# Nanobody substitutions against a winged helix-turn-helix domain-containing protein

Target, a winged helix-turn-helix domain-containing protein: MHALARRDDPITSHQAAEEVEASGRAASQRQICLLEVWKNPGQTAAEIAAATGLERHVPSRRLPELRKARLVKSGPVRRCTVTGNPSMTWLPMRSEEVSA

Starting nanobody, numbered sequentially along the chain like the target: QVQLQESGGGLVQPGGSLRLSCAASGSISDLVEAGWYRQTPGNQRELVATILGSVYAYYADSLKGRFTISRENAENTVYLQMNSLKPEDTAIYYCKYREFSSGFNSEDYWGQGTQVTVSS

Here is the predicted structure of the unmutated complex.
């Protein structure tokens, strides 16, 4: 906190700023994951992290959010090339696949 | 709110070409799925093409490479270049934007449609 020149910097002001920053980071991360799923369909979350430079576990958090928004869908499980473990793959969910 | 305005439709002879434009007004994110759909009387709207951002295009199989979708990053405008037009391409063409929201929802915006008529 650089508080030397500020007189009315209440805790709720700092909390609101942190919430805005976290929301902005999550939104940017979702955009990166979505573009990668469209570019290279059928990757695992760990493979997406490696391909995009996102932190290892970020796509595991963002991809379910994109699925809830109906922008991606789960694909077949296969052995992940990064971890060696069976993992869900991720596929784009294009507009024509979203039912009315 | 986002409003979409299509233009570029009209009457053309078989074998001709048209370029449709769809301009978005208002504030819209850089990441959208934009697309073109078409509809004939008595039928459901059918997909023609979509594009994510300005890079990842997808086309209905029936078009066989006659149409090209593109989007300019800076101008919120999506285009459909239609070549080798046939009478069966006659329809009302609608643009659609599906905007990725910062929450966990997407938002759909539709244009009013532009008539394309391919007839001798």
């Amino acid at each position: 906190m650089h508080a030397l020149a500020r007189r009315d910097d209440p805790i709720t002001s700092h909390q609101a700023a942190e919430e805005v920053e976290a929301s902005g980071r999550a939104a940017s991360q979702r955009q990166i994951c979505l573009l990668e799923v469209w570019k290279n369909p059928g990757q695992t979350a760990a493979e997406i992290a490696a391909a995009t430079g996102l932190e290892r576990h970020v796509p595991s958090r963002r991809l379910p959010e994109l699925r809830k928004a109906r922008l991606v869908k789960s694909g077949p499980v296969r052995r992940c090339t990064v971890t060696g473990n069976p993992s869900m793959t991720w596929l784009p969910m294009r507009s024509e696949e979203v039912s009315a | 709110q986002v409003q979409l305005q299509e233009s570029g439709g009209g009457l053309v002879q078989p074998g001709g070409s048209l370029r449709l434009s769809c301009a978005a007004s208002g504030s819209i994110s850089d990441l959208v799925e934009a697309g073109w759909y078409r509809q004939t009387p008595g039928n459901q709207r059918e997909l023609v093409a979509t594009i994510l951002g300005s890079v990842y295009a997808y086309y209905a199989d029936s078009l066989k490479g006659r149409f090209t979708i593109s989007r300019e990053n800076a101008e919120n405008t999506v285009y459909l270049q239609m070549n080798s037009l046939k009478p069966e391409d006659t329809a009302i063409y609608y643009c659609k934007y599906r905007e990725f929201s910062s929450g966990f929802n997407s938002e759909d915006y539709w244009g009013q449609g532009t008539q394309v008529t391919v007839s001798s």

Every structure and outcome here is a model's prediction, not an experimental result.

## Trial 1: K96F

In terms of predicted binding, K96F is a step backward from the parent, which is the best design so far and here the starting nanobody. The binder's Lys96, at the base of CDR3, only grazes target Ser95, and the variant cannot be placed reliably on the target. So small a contact does not explain the loss, though a rigid aromatic ring may fit poorly where a flexible, charged chain sat.

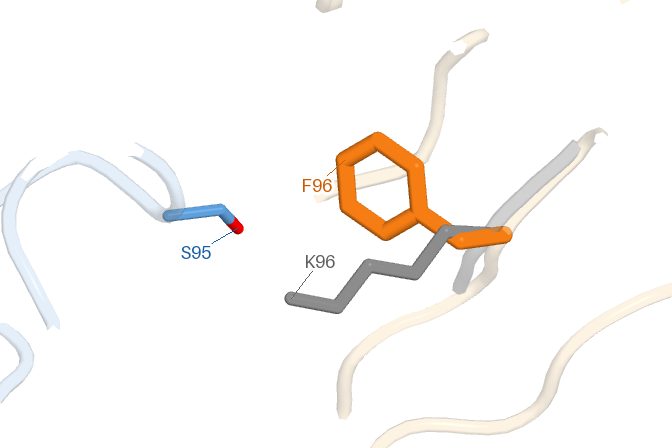
K96F laid onto the parent's pose near target Ser95, with the old side chain gray, the new one orange and target residues blue. Dashes in these pictures mark polar contacts in a single prediction; the description keeps to bonds found in a majority of the models.

## Trial 2: E33K

The E33K variant shows reduced binding in the prediction. In the parent, Glu33 of CDR1 rests against target Trp38 and Ser95 and hydrogen-bonds to both the side chain and backbone of that serine. With lysine, no dependable pose emerges. A carboxylate accepts hydrogen bonds and a lysine side chain cannot, so the charge reversal probably removes a polar anchor.

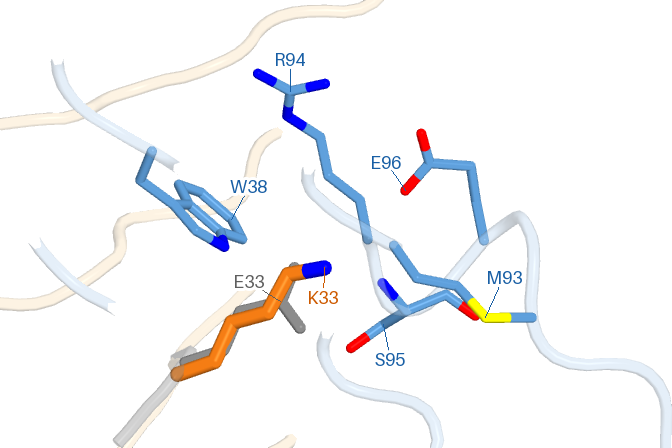
E33K laid onto the parent's pose, with target Trp38, Arg94 and Ser95.

## Trial 3: F104L

The predicted effect of F104L is inconsequential. Phe104 in CDR3 lies against Glu65 on a target helix, and leucine keeps that contact while also reaching target Arg30. The aromatic ring appears dispensable, perhaps because neither greasy side chain offers these charged neighbors a polar partner. The parent stays.

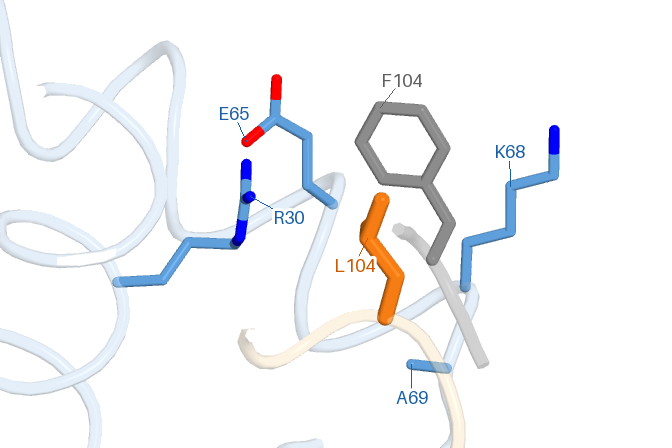
F104L with target Arg30, Glu65, Lys68 and Ala69.

## Trial 4: Y56L/S106V

Y56L/S106V brings no change from the parent in modelled binding. In CDR2, Leu56 covers the same target residues as the tyrosine did: Leu35, Trp38 and Lys39. In CDR3, Val106 meets target Leu71, where serine had no lasting contact.

The pose also moves. Binder Val32 gains target Leu71 and binder Tyr58 gains Trp38, but binder Leu31 leaves target Leu34, and Glu33 loses both Trp38 and its bond to the Ser95 backbone. Gains and losses may cancel, and the pair is not adopted.

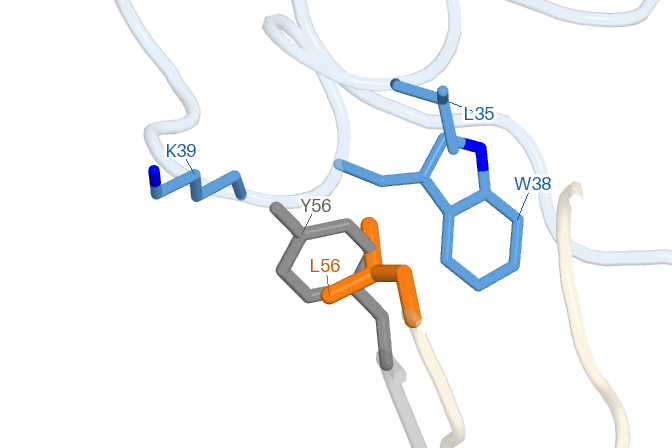
Y56L with target Leu35, Trp38 and Lys39.

## Trial 5: L31R/T50A

In terms of predicted binding, L31R/T50A is a step backward. The parent's Leu31 in CDR1 makes a hydrophobic contact with target Leu34, while Thr50 in CDR2 just brushes target Trp38. The variant has no trustworthy placement. Arginine could be a poor match for the leucine surface, but the threonine substitution may also contribute.

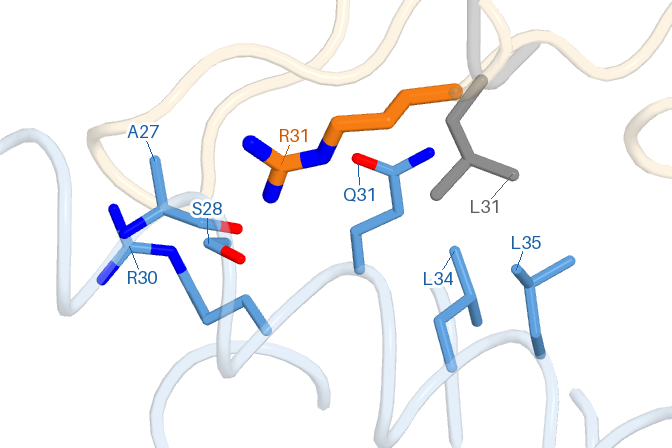
L31R laid onto the parent's pose, with target Arg30, Gln31, Leu34 and Leu35.

## Trial 6: R98I

The R98I variant is predicted to bind less well than the parent. Arg98 in CDR3 hydrogen-bonds to the backbone of Met93 in a target loop. Isoleucine is shorter and has no side-chain donor, and the modelled complex becomes uncertain. This position likely benefits from arginine's reach or polarity.

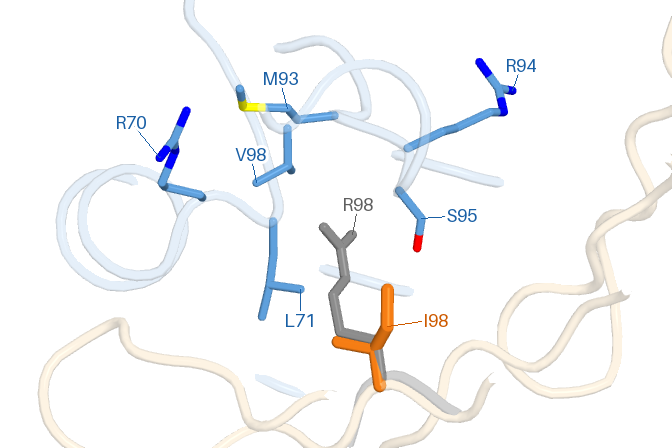
R98I laid onto the parent's pose, with target Leu71, Met93, Arg94 and Ser95.

## Trial 7: L31S/Y56I/Y58Q

The computed verdict on L31S/Y56I/Y58Q is detrimental. In the parent, Leu31 touches target Leu34, Tyr56 spans target Leu35, Trp38 and Lys39, and Tyr58 in CDR2 leans on target Arg94. All are replaced by smaller side chains, and the variant finds no convincing pose. Lost packing surface is a plausible cause, though no single substitution can be blamed.

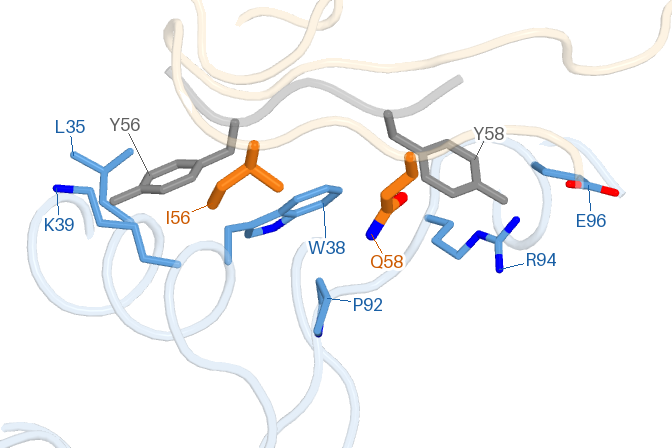
Y56I and Y58Q with target Leu35, Trp38, Lys39 and Arg94.

## Trial 8: Y56W/S102Y

Y56W/S102Y is a regression from the parent in modelled binding. Tyr56 already sits against the target helix carrying Trp38, and Ser102 in CDR3 lightly touches target Ala27 and Arg30. Both substitutions add aromatic bulk, and the binder's placement becomes unreliable. Either ring might be hard to accommodate.

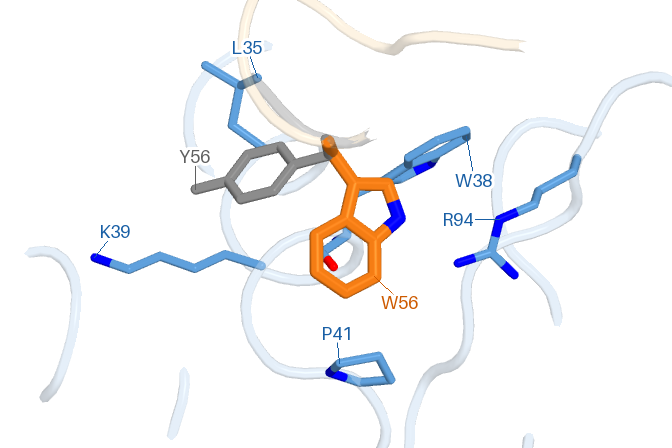
Y56W laid onto the parent's pose, with target Leu35, Trp38 and Lys39.

## Trial 9: L31V/S106D

For predicted binding, L31V/S106D is a step backward. Valine shortens the side chain that meets target Leu34, and aspartate puts a charge at binder position 106, which has no steady partner in the parent. The resulting pose is too uncertain to read. Since Val106 reaches target Leu71 in trial 4, a carboxylate may face an unwelcoming hydrophobic surface, although the shorter residue 31 could equally be responsible.

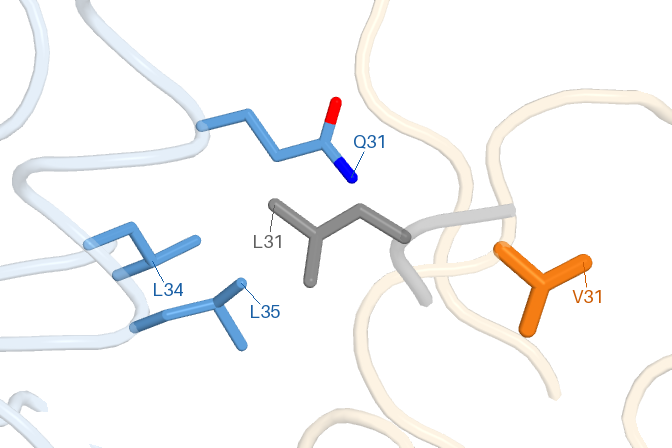
L31V laid onto the parent's pose, with target Gln31, Leu34 and Leu35.

## Trial 10: Y56G/F104Y

The Y56G/F104Y variant shows reduced binding in the model. Glycine removes the side chain that covers target Leu35, Trp38 and Lys39, while tyrosine adds a hydroxyl to the ring beside target Glu65. No reliable complex results. Stripping binder position 56 is the more drastic change and the likelier cause, but it is not tested alone.

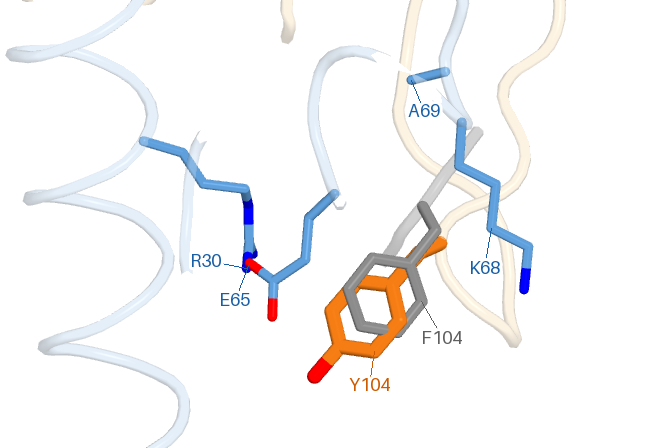
F104Y with target Arg30, Glu65, Lys68 and Ala69.

## Trial 11: G103N

The computed effect of G103N is inconsequential. Neither glycine nor asparagine at this CDR3 position holds a contact with the target. Elsewhere, binder Glu33 loses its hydrogen bond to the side chain of target Ser95 at no evident cost. The loop seems to tolerate asparagine without profiting from it, and the parent is retained.

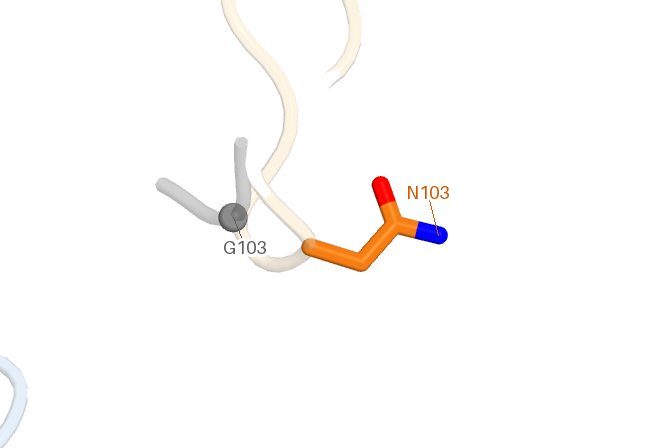
G103N, with no target residue close enough to be drawn.

## Trial 12: L31D/F104M/N105Y

L31D/F104M/N105Y is a predicted regression from the parent. It puts a charge where Leu31 meets target Leu34, a flexible chain where Phe104 meets target Glu65, and a ring at CDR3 position 105, which has no regular partner. The model cannot settle on a pose. Every variant that replaces Leu31 has fared worse, which suggests this parent relies on it, but each also carries other substitutions.

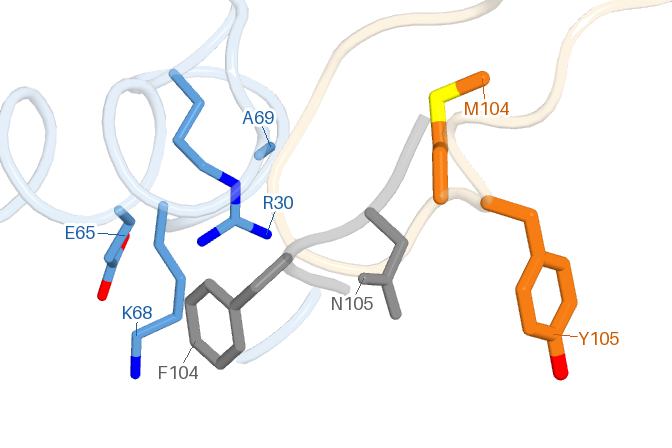
F104M and N105Y laid onto the parent's pose, with target Arg30, Glu65, Lys68 and Ala69.

## Trial 13: D30L/S102Q

In terms of predicted binding, D30L/S102Q is an improvement over the parent. Asp30 in CDR1 only skims target Gln31, whereas Leu30 lies against target Leu35. In CDR3, Gln102 turns the serine's faint touch into packing against target Ala27 and Gln31. Both new side chains engage the same helix, plausibly through a hydrophobic match for leucine and longer reach for glutamine.

The binder shifts as well. Its Leu31 gains target Trp38, its Tyr56 gains target Pro41, and framework Tyr37 forms a hydrogen bond to target Glu96. Meanwhile binder Glu33 leaves Trp38, and Leu52 and Tyr56 leave Leu35. The credit cannot be divided between the substitutions, and both carry forward in the new parent.

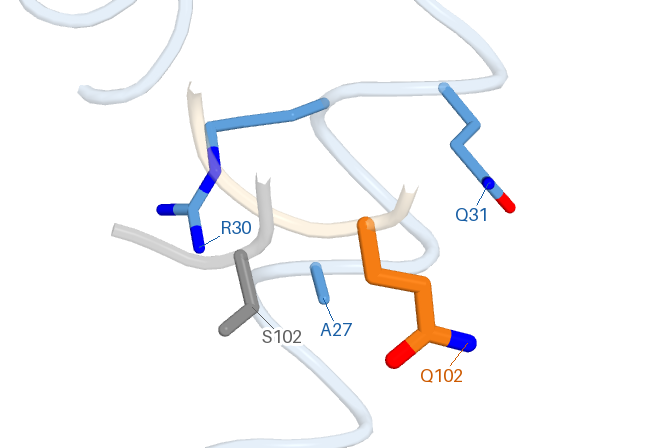
S102Q with target Ala27, Arg30 and Gln31.

## Trial 14: Y56L/F100L/F104N

The Y56L/F100L/F104N variant shows improved binding in the prediction. Leu56 keeps the tyrosine's contact with target Pro92 and gives up Pro41. In CDR3, Leu100 stays on target Leu71 but releases Trp38. Asn104 loses the phenylalanine's contact with target Ala69, remains against Arg30 and Glu65, and adds a hydrogen bond to the Glu65 backbone.

The pose adjusts again: binder Val32 gains target Leu34 and Trp38, and Leu30 gains target Gln31, while binder Leu31 withdraws from Gln31, Leu34 and Leu35. An amide may suit the polar site at position 104 better than a ring does, and the smaller leucines may permit the repacking. None is isolated, and all three pass into the new parent.

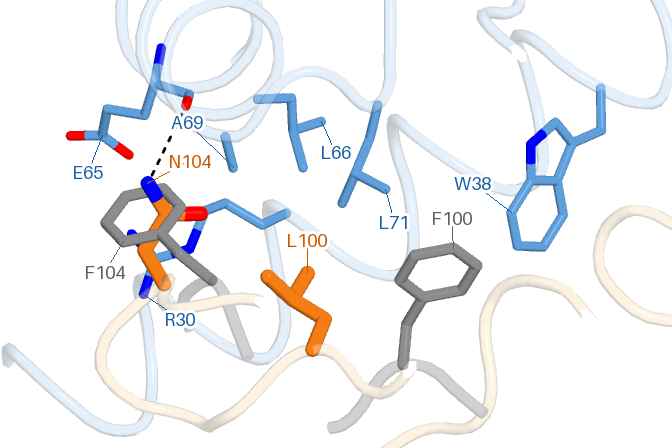
F104N and F100L with target Arg30, Trp38, Glu65 and Leu71.

## Trial 15: S106V

The computed verdict on S106V is beneficial. Ser106 makes only glancing contact with target Ala69, whereas valine settles against target Leu71. Binder Val32 and Arg98 both lose Leu71, and Arg98 also loses a hydrogen bond to the backbone of target Arg70, so the new hydrophobic contact apparently outweighs these.

Here the gain belongs to one substitution, and it is kept. The same valine brings no net gain alongside Y56L in trial 4, so its value probably depends on the surrounding residues and pose.

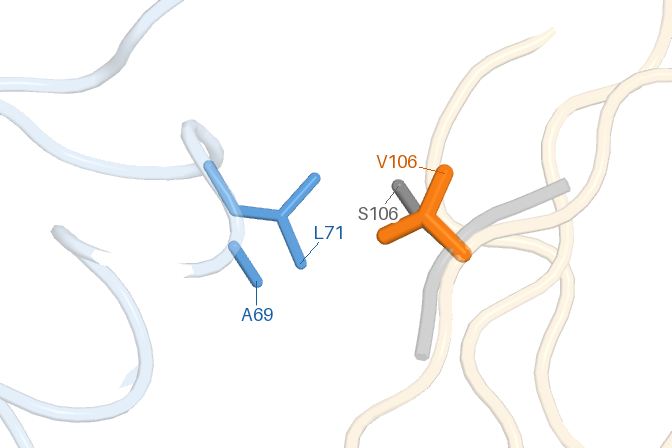
S106V with target Ala69 and Leu71.

## Trial 16: Q102R/N104F

Q102R/N104F is a large regression from the parent in predicted binding. In the parent, Gln102 rests on target Ala27 and hydrogen-bonds through its own backbone to target Arg30. Asn104 lies against Arg30 and hydrogen-bonds both to it and to the Glu65 backbone. The variant has no credible pose.

Phenylalanine cannot make the amide's bonds, and arginine brings positive charge close to Arg30. Either could matter. Earlier parents do bind with Phe104 in the model, so any penalty from the ring likely depends on context. Neither substitution is kept.

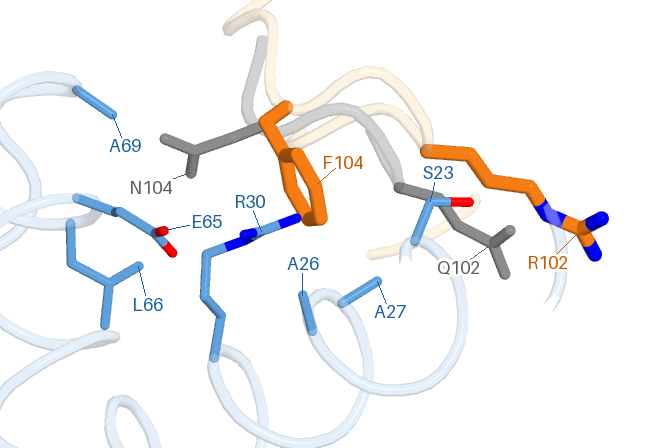
N104F and Q102R laid onto the parent's pose, with target Ala27, Arg30 and Glu65.

## The resulting design

The best design is the trial 15 variant, which carries D30L/Y56L/F100L/S102Q/F104N/S106V. It is predicted to bind far better than the starting nanobody, and its interface is modelled with confidence.

Final sequence: QVQLQESGGGLVQPGGSLRLSCAASGSISLLVEAGWYRQTPGNQRELVATILGSVLAYYADSLKGRFTISRENAENTVYLQMNSLKPEDTAIYYCKYRELSQGNNVEDYWGQGTQVTVSS

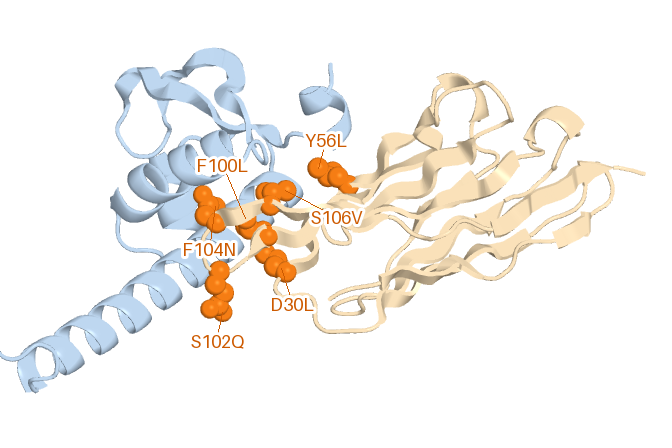
The whole final complex, with the target pale blue, the binder pale orange and side chains that differ from the start as orange spheres.

## What this target wants from a binder

The predictions favor medium-sized aliphatic side chains on the target's hydrophobic surfaces. Target Trp38 is surrounded by binder Val32, Leu52, Val55 and Leu56, with Val32 also reaching Leu34 and Leu56 reaching Pro92. Target Leu71 takes binder Leu100 and Val106, the latter being the only substitution shown to help on its own.

Around target Ala27, Arg30 and Glu65, they favor neutral amides, Gln102 and Asn104, with Leu30 nearby on target Gln31. These arrive in combined substitutions, so their individual worth is inferred.

Along target Arg94 to Glu96, they favor keeping the binder's original residues. Glu33 hydrogen-bonds to Ser95 and Arg98 lies against it, Tyr58 and Leu52 meet Arg94, and framework Tyr37 and Leu47 hold Glu96, the tyrosine through a hydrogen bond.

The predictions argue against reversing the charge at binder position 33, and against Phe96 or Ile98. With less certainty, since other substitutions accompany them, they disfavor glycine or tryptophan at 56, tyrosine or arginine at 102, aspartate at 106, a return to phenylalanine at 104, and replacing Leu31 in the starting pose. Contacts move as the pose shifts, so a substitution that looks neutral in one parent can be worth retesting in another.